The target was a DUF1330 domain-containing protein from Gammaproteobacteria.

Target sequence: MTLLPVFLHIESSPNLQESQAFQQYIGLAPQLMQQYGGVPIASYDVEEALDGGRSPKAFVVVSFPDREAIYAFFNDPAYQAIIPLRDKAFAHLRFFITSERI

Starting antibody Fv, numbered sequentially along each chain: VH: EVQLVQSGAEVKKPGSSVKVSCKASGGNFSRHLISWVRQAPGQGLEWMGVILPLFGFTNYAQKFQGRVTITADESTSTAYMELSSLRSEDTAVYYCARVEPNDFSLGYWGQGTLVTVSS VL: NFMLTQPHSVSESPGKTVTISCTRSSGSIRSSPVQWYQQRPGSAPTTVIYENNKRPSGVPDRFSGSIDSSSNSASLTISGLKTEDEADYYCQSFDYSLFTFVFGGGTKLTVL

Predicted complex (target, then binder):
Amino acid sequence: MTLLPVFLHIESSPNLQESQAFQQYIGLAPQLMQQYGGVPIASYDVEEALDGGRSPKAFVVVSFPDREAIYAFFNDPAYQAIIPLRDKAFAHLRFFITSERI
Amino acid sequence: EVQLVQSGAEVKKPGSSVKVSCKASGGNFSRHLISWVRQAPGQGLEWMGVILPLFGFTNYAQKFQGRVTITADESTSTAYMELSSLRSEDTAVYYCARVEPNDFSLGYWGQGTLVTVSS
Amino acid sequence: NFMLTQPHSVSESPGKTVTISCTRSSGSIRSSPVQWYQQRPGSAPTTVIYENNKRPSGVPDRFSGSIDSSSNSASLTISGLKTEDEADYYCQSFDYSLFTFVFGGGTKLTVL
Repeated sequence: MTLLPVFLHIESSPNLQESQAFQQYIGLAPQLMQQYGGVPIASYDVEEALDGGRSPKAFVVVSFPDREAIYAFFNDPAYQAIIPLRDKAFAHLRFFITSERI
Repeated sequence: EVQLVQSGAEVKKPGSSVKVSCKASGGNFSRHLISWVRQAPGQGLEWMGVILPLFGFTNYAQKFQGRVTITADESTSTAYMELSSLRSEDTAVYYCARVEPNDFSLGYWGQGTLVTVSS
Repeated sequence: NFMLTQPHSVSESPGKTVTISCTRSSGSIRSSPVQWYQQRPGSAPTTVIYENNKRPSGVPDRFSGSIDSSSNSASLTISGLKTEDEADYYCQSFDYSLFTFVFGGGTKLTVL
């Protein structure tokens, strides 16, 4: 049996002016991800952008059993209900579905 | 089909509390916001607060902060709104409504619960 | 923390067209979808327009909604007025920054 997990890569910069929204969102969203098999496997702070451009403050990688689980997470009405908190909580936020090469 | 059925009318004395129930059927109760809205006689709709039952996330209108408590029981698919320190101005019909996730519309309403506060 | 302002009352004759306005006090009317509810005496509100201009199943196409950025307002238009349209009408929007639901003050429609 071939195990082929997929990953949700998250680029983020917290909005420090909105610390309450940030704390509320990070208290809810990981629990919802877990219901779909989402498991955080790596988290990195960005220390320097080598090209001198803009960069997020953090990268997070969350493992999921398949891409359908990622879609189901984002389509969950409970997640959609907290998108206003998310949009307030972050100055920059991007989501990517990835898979392991080779 | 989503239905919201509320508890019956109540008569209360000033200074007491009331707890109105809202039982949902025909939907995924825990994953939808439930909003509470009241309407005093001859007046408009006034939003009170909201709950996401799944984790008990709540947010209240500033006017009611400190007097309103909204809770949910997932096992019975029932939301509750408790308003304390009642005054005559709290006489109103109290509605629960299910919030639709895409547009934050109130797509399904309970029948309303009349609460009368009088001495 | 914006308000929605509606006229207190409007009236018009059967068969005619009425428009009820909903003006937003701060920030753009386009920042949040606008809903319209009809409430007949003794009944809970029901949705007649959602997402600015969409009708739920069962709502006649003589009900329509629109948005005007220049006046920072939404409008509910009812054409071919019937006596059964006599009701109170509320606009509603969501404040994403405060996580609050905002209602207009309501408009009593009289069909004479």

All structures and effects described here came from computation, and none was measured experimentally.

## Design 1: heavy 32 and 104

Heavy p.His32Tyr and p.Phe104Leu replaced a histidine resting on target Pro77 and a CDR-H3 ring lying against target Ala81 and Pro84. The result was a large predicted loss, and the starting sequence remained the working design. No reliable binding mode emerged. Leucine may have covered the helix less well than a flat ring, but the two substitutions were not separated.

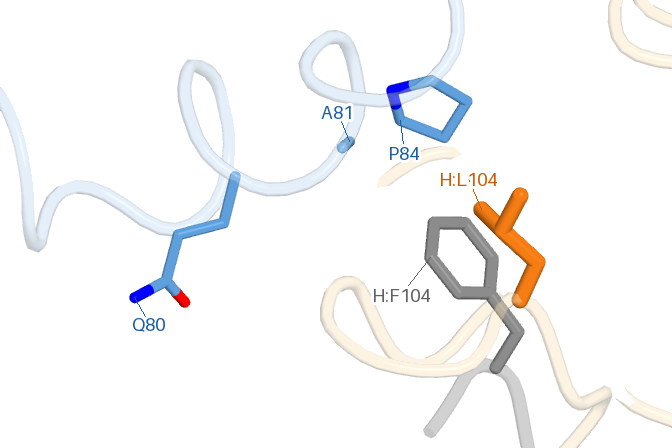
Heavy p.Phe104Leu, with the old side chain in gray, the new one in orange and target Gln80, Ala81 and Pro84 in blue. Throughout, dashed lines are the polar contacts of just the one model drawn; the text follows the consensus of the predictions, so the two can differ.

## Design 2: heavy 32 and light 97

Heavy p.His32Tyr, at the contact with target Pro77, was now paired with light p.Ser97Asp, where serine made a backbone hydrogen bond to target Lys88. The predicted effect was positive, and both entered the working design. Both contacts persisted. Tyrosine may have offered proline a broader face, or aspartate may have complemented the lysine's charge. Since Tyr32 was tolerated here, Leu104 became the likelier problem in design 1.

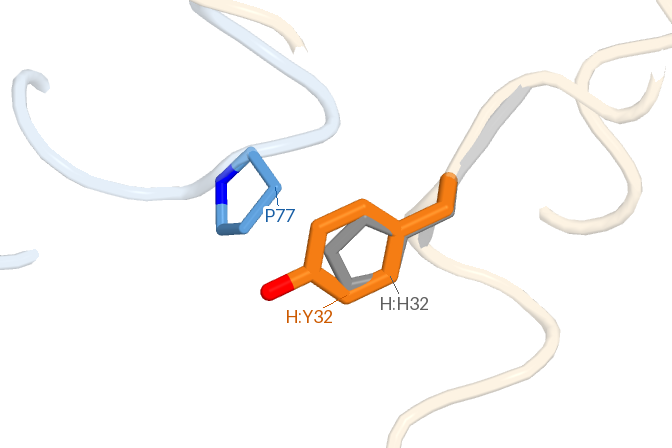
Heavy p.His32Tyr beside target Pro77.

## Design 3: heavy 55

Heavy p.Phe55Arg put a charge in place of a CDR-H2 ring that touched target Leu28. It was computed to be unfavorable and was dropped. The antibody docked differently, with Arg55 hydrogen-bonding to target Gln35, contacting Ala78 and forming a salt bridge with Asp76. Arginine probably suited the nonpolar surface poorly and found polar partners at the expense of the original arrangement.

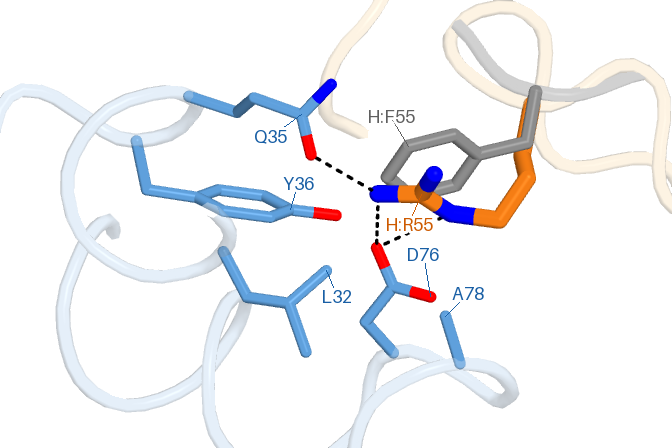
Heavy p.Phe55Arg near target Gln35, Asp76 and Ala78, with the old binder superposed on the new pose.

## Design 4: heavy 55 and light 97

Heavy p.Phe55Arg returned with light p.Asp97Arg, altering both the ring on target Leu28 and the residue whose backbone bonded to target Lys88. The predicted loss was large, and neither was kept. The complex could not be modelled with confidence. A positive charge beside the lysine plausibly compounded the cost of Arg55.

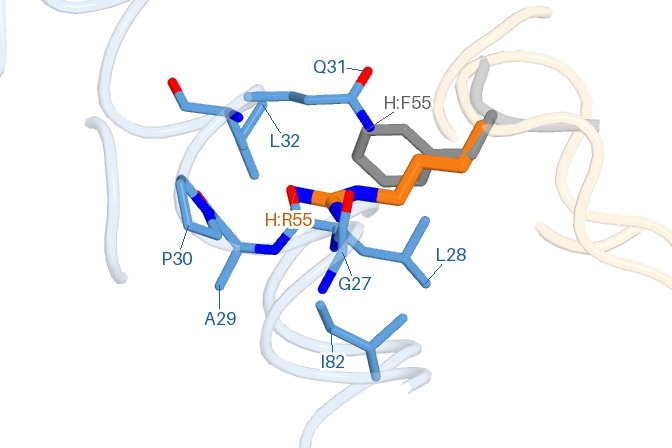
Heavy p.Phe55Arg overlaid on the earlier pose, near target Leu28, Gln31 and Leu32.

## Design 5: heavy 31

Heavy p.Arg31Ser shortened a CDR-H1 residue that formed a salt bridge with target Asp76, a hydrogen bond to Gln35 and a main-chain hydrogen bond with Ala78. The predicted effect was strongly negative, so arginine stayed. No dependable pose was found. Serine could in principle keep the main-chain bond, which suggested that the arginine side chain was what mattered.

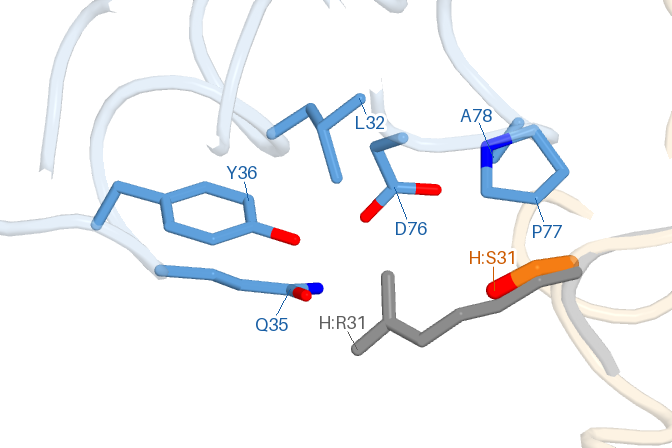
Heavy p.Arg31Ser overlaid on the earlier pose, near target Gln35, Asp76 and Ala78.

## Design 6: heavy 104 and light 96

Heavy p.Phe104Tyr and light p.Tyr96Pro changed two rings on target Pro84, the first of which also touched Ala81. Together they gave a predicted loss and were set aside. Both new residues still met Pro84, and Tyr104 hydrogen-bonded to the target backbone at Gln80 and Ala81. These contacts did not explain the loss; burying a hydroxyl or constraining CDR-L3 with proline may have been costly.

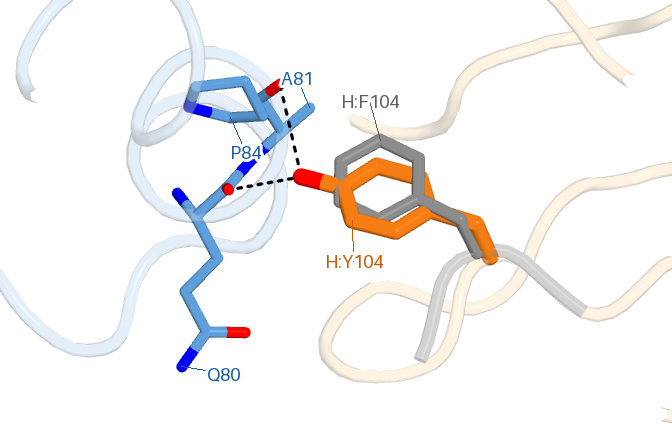
Heavy p.Phe104Tyr beside target Gln80, Ala81 and Pro84.

## Design 7: heavy 31

Heavy p.Arg31Asn offered an amide in place of the arginine that engaged target Gln35, Asp76 and Ala78. This was computed to be highly unfavorable and was not retained. The antibody had no convincing placement. Asparagine can donate hydrogen bonds, but presumably lacked the reach and charge to serve both Gln35 and Asp76.

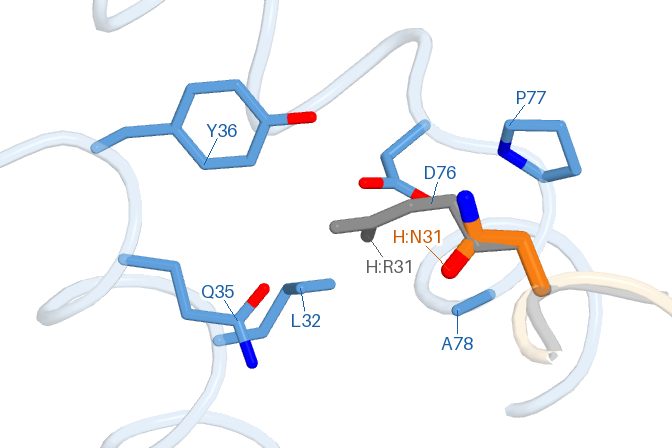
Heavy p.Arg31Asn overlaid on the earlier pose, near target Gln35, Asp76 and Ala78.

## Design 8: heavy 104 and light 99

Heavy p.Phe104Tyr, over target Ala81 and Pro84, was combined with light p.Phe99Ala, which removed a ring from target Pro84 and Leu85. A large predicted loss left the working design unchanged. The binding mode was uncertain, but a methyl group probably left uncovered much of the nonpolar surface that Phe99 had buried. Tyr104 may also have contributed.

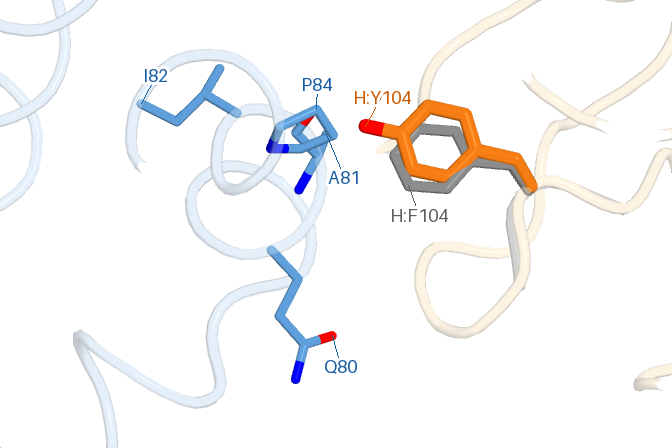
Heavy p.Phe104Tyr overlaid on the earlier pose, near target Gln80, Ala81 and Pro84.

## Design 9: heavy 31 and 32

Heavy p.Arg31Lys kept a positive charge where arginine met target Gln35, Asp76 and Ala78, while heavy p.Tyr32His restored histidine at the contact with target Pro77. The predicted effect was strongly negative, and both were discarded. No trustworthy complex resulted. Because His32 had supported a defined interface at the start, lysine was the likelier cause, perhaps because it lacks arginine's forked array of hydrogen-bond donors.

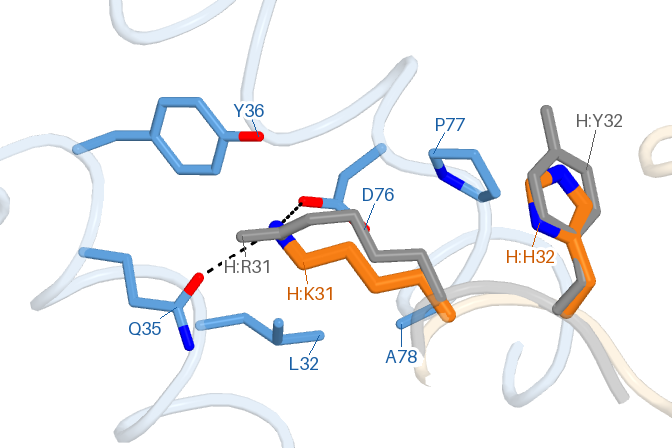
Heavy p.Arg31Lys and p.Tyr32His beside target Gln35, Asp76, Pro77 and Ala78.

## Design 10: heavy 54 and light 96

Heavy p.Leu54Ile reshaped a residue that only grazed target Leu32, Gln35 and Ala78, and light p.Tyr96Lys replaced a ring on target Pro84. The pair produced a predicted gain and was carried forward. Ile54 remained just as peripheral, while Lys96 brushed target Pro84 and Lys88. Such slight contacts gave no clear reason for the gain, and neither substitution could be credited alone.

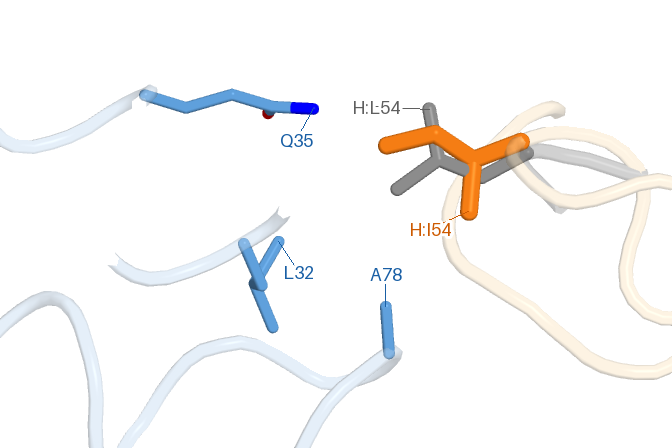
Heavy p.Leu54Ile beside target Leu32, Gln35 and Ala78.

## Design 11: heavy 55

Heavy p.Phe55Leu exchanged a ring, by now lying against target Leu28, Gln31 and Leu32, for a smaller aliphatic side chain. The predicted gain was large, and leucine joined the working design. Leu55 kept those contacts and also reached target Ile82, while heavy Phe57 gained contact with target Leu28. The branched side chain probably fitted between the target helices better, letting the neighboring ring settle too.

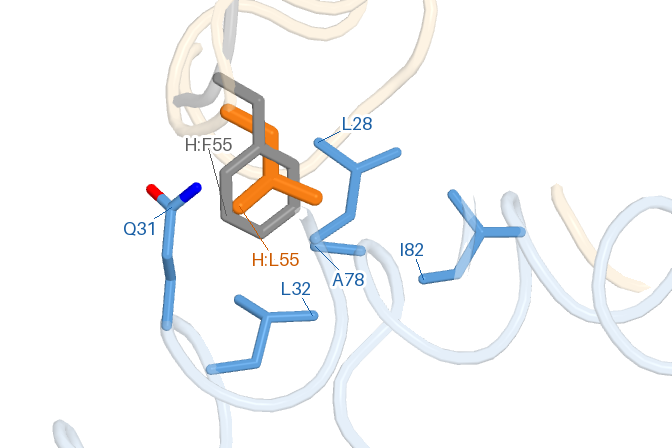
Heavy p.Phe55Leu among target Leu28, Gln31, Leu32 and Ile82.

## Design 12: heavy 104 and light 96

Heavy p.Phe104Gln made the contact with target Ala81 and Pro84 polar, and light p.Lys96Trp enlarged a residue that skimmed Pro84. The combination was computed to be highly unfavorable and went no further. Its docking was unresolved. Glutamine may have been a poor partner for the nonpolar patch, or tryptophan may have crowded it.

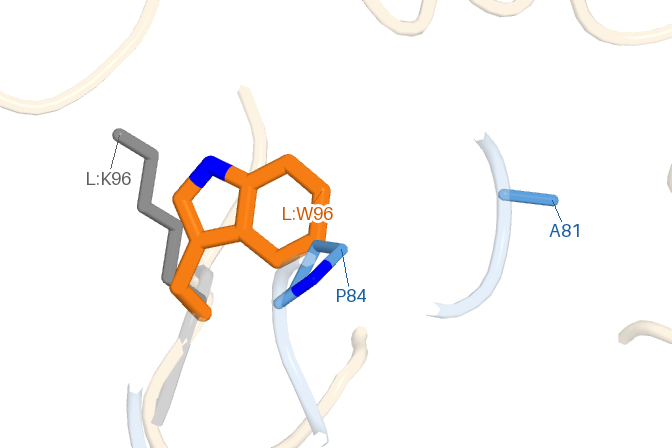
Light p.Lys96Trp overlaid on the earlier pose, near target Ala81 and Pro84.

## Design 13: light 97 and 99

Light p.Asp97Asn neutralized the residue bonded to target Lys88, and light p.Phe99Tyr added a hydroxyl to the ring on target Pro84 and Leu85. The predicted effect was essentially neutral, so the working design stood. Asn97 kept the backbone bond, suggesting that this contact did not need a charge. Tyr99 retained its packing and hydrogen-bonded to the backbone of target Ala81, but heavy Leu55 lost target Ile82, possibly offsetting any benefit.

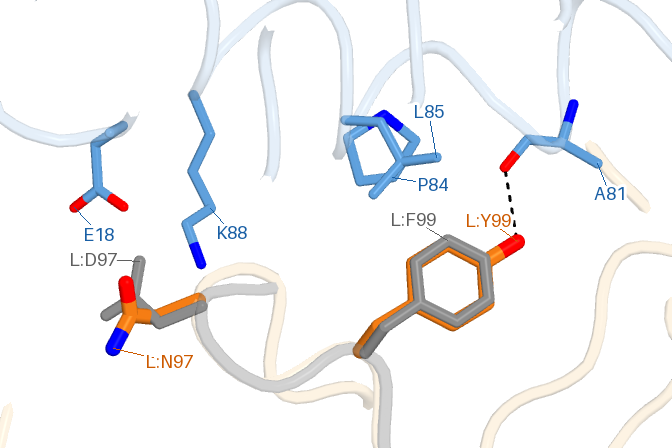
Light p.Asp97Asn and p.Phe99Tyr beside target Ala81, Pro84, Leu85 and Lys88.

## Design 14: light 94

Light p.Phe94Thr replaced another ring on target Pro84 with a small polar side chain. On its own it caused a large predicted loss, and phenylalanine was retained. Thr94 made no consistent contact with the target. Heavy Leu55, heavy Phe57 and light Phe99 also lost touch with target Ile82, Leu85 and Pro84, respectively, so Phe94 apparently helped seat both chains.

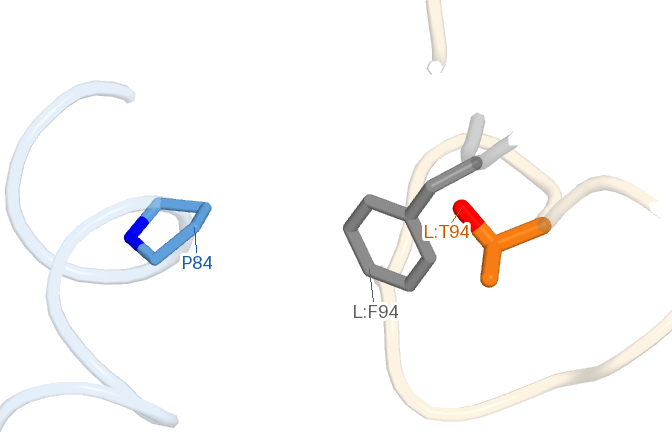
Light p.Phe94Thr beside target Pro84.

## Design 15: heavy 55 and 104

Heavy p.Leu55Val shortened the side chain among target Leu28, Gln31, Leu32 and Ile82, while heavy p.Phe104Ser removed the ring from target Ala81 and Pro84. The strongly negative predicted effect ruled the pair out. In a shifted pose, Val55 merely brushed target Gln24, Leu28 and Leu85, Ser104 grazed Pro77, and light Phe99 left target Leu85. The smaller residues probably filled too little space to hold the original orientation.

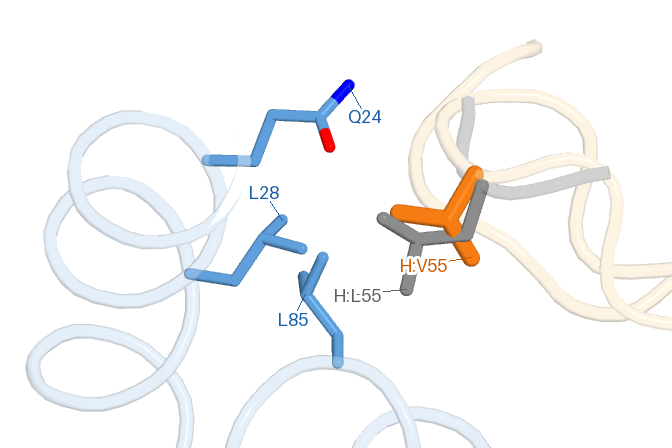
Heavy p.Leu55Val near target Gln24, Leu28 and Leu85, with the old binder superposed on the new pose.

## Design 16: heavy 57 and light 96

Heavy p.Phe57Pro replaced the ring spanning target Leu28 and Leu85, and light p.Lys96Ser trimmed a residue in marginal contact with target Pro84. This brought a large predicted loss, and neither was adopted. Pro57 had no stable target contact, heavy Leu55 lost target Ile82, and Ser96 skimmed target Pro84 and Lys88. The missing ring, or proline's effect on the loop, seemed the likelier cause.

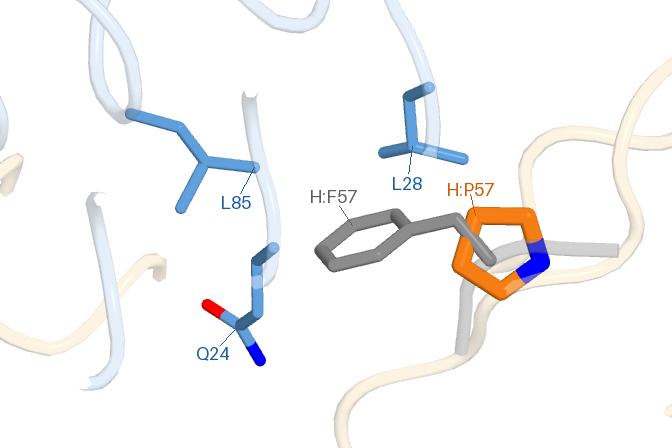
Heavy p.Phe57Pro beside target Gln24, Leu28 and Leu85.

## Design 17: heavy 57 and light 99

Heavy p.Phe57Tyr and light p.Phe99Val altered two rings that shared target Leu85 and also touched Leu28 and Pro84, respectively. They were computed to be unfavorable and were left out. Tyr57 kept only Leu28, and Val99 scarcely reached target Pro84 and Lys88. Heavy Leu52 gained target Ala81, but heavy Leu55 lost target Ile82. Uncovering Leu85 plausibly accounted for part of the cost.

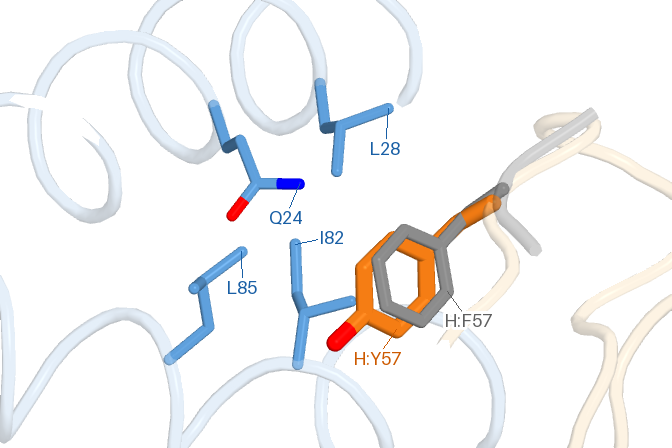
Heavy p.Phe57Tyr beside target Leu28, Ile82 and Leu85.

## Design 18: heavy 31 and 54

Heavy p.Arg31Ala removed the side chain bonded to target Gln35 and Asp76, and heavy p.Ile54His changed a residue at the fringe of target Leu32, Gln35 and Ala78. The predicted loss was large, and the pair was rejected. No well-defined complex was obtained. The earlier substitutions at heavy 31 suggested that losing arginine was enough, leaving the effect of His54 unknown.

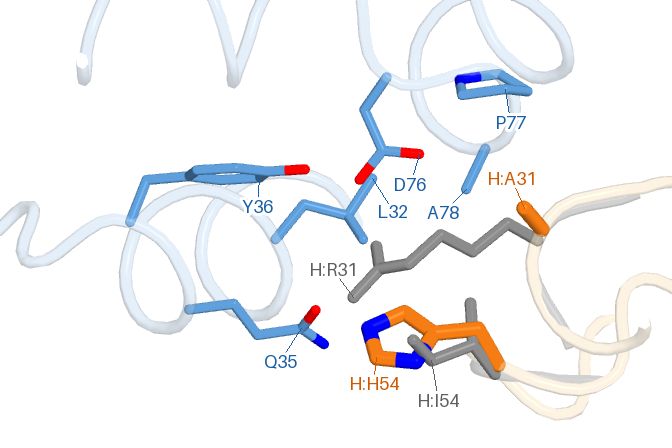
Heavy p.Arg31Ala and p.Ile54His overlaid on the earlier pose, near target Leu32, Gln35, Asp76 and Ala78.

## What the predictions favored

Design 11 ranked highest in the series, with a large predicted gain over the start. It carried heavy p.His32Tyr, p.Leu54Ile and p.Phe55Leu, together with light p.Tyr96Lys and p.Ser97Asp, and its interface was modelled with confidence.

Final sequence: VH: EVQLVQSGAEVKKPGSSVKVSCKASGGNFSRYLISWVRQAPGQGLEWMGVILPILGFTNYAQKFQGRVTITADESTSTAYMELSSLRSEDTAVYYCARVEPNDFSLGYWGQGTLVTVSS VL: NFMLTQPHSVSESPGKTVTISCTRSSGSIRSSPVQWYQQRPGSAPTTVIYENNKRPSGVPDRFSGSIDSSSNSASLTISGLKTEDEADYYCQSFDKDLFTFVFGGGTKLTVL

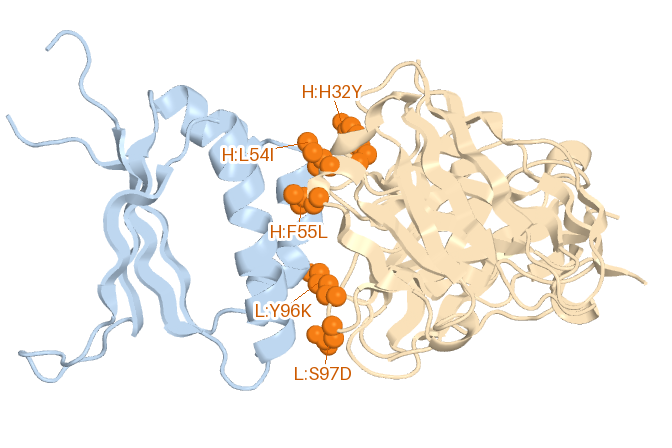
The final complex, with the target in pale blue, the binder in pale orange and side chains that differ from the start as orange spheres.

The predictions favored a mostly nonpolar interface with one polar anchor, heavy Arg31, engaging target Gln35 and Asp76. At heavy 55 they preferred leucine to phenylalanine or arginine for the surface formed by target Leu28, Gln31, Leu32 and Ile82.

Around target Pro84 and Leu85 they favored aromatic rings at light 94, light 99, heavy 57 and heavy 104. Phenylalanine served at each, and tyrosine appeared tolerable at light 99, although only light 94 was varied alone. Light 97 bonded to target Lys88 through its backbone as serine, aspartate or asparagine. Heavy Tyr32, heavy Ile54, light Lys96 and light Asp97 were favored only as members of pairs.

The predictions argued against replacing heavy Arg31, putting arginine at heavy 55 or shrinking the rings at those four aromatic positions. Added hydrogen bonds did not guarantee a predicted gain, and the clearest benefit came with a closer nonpolar fit.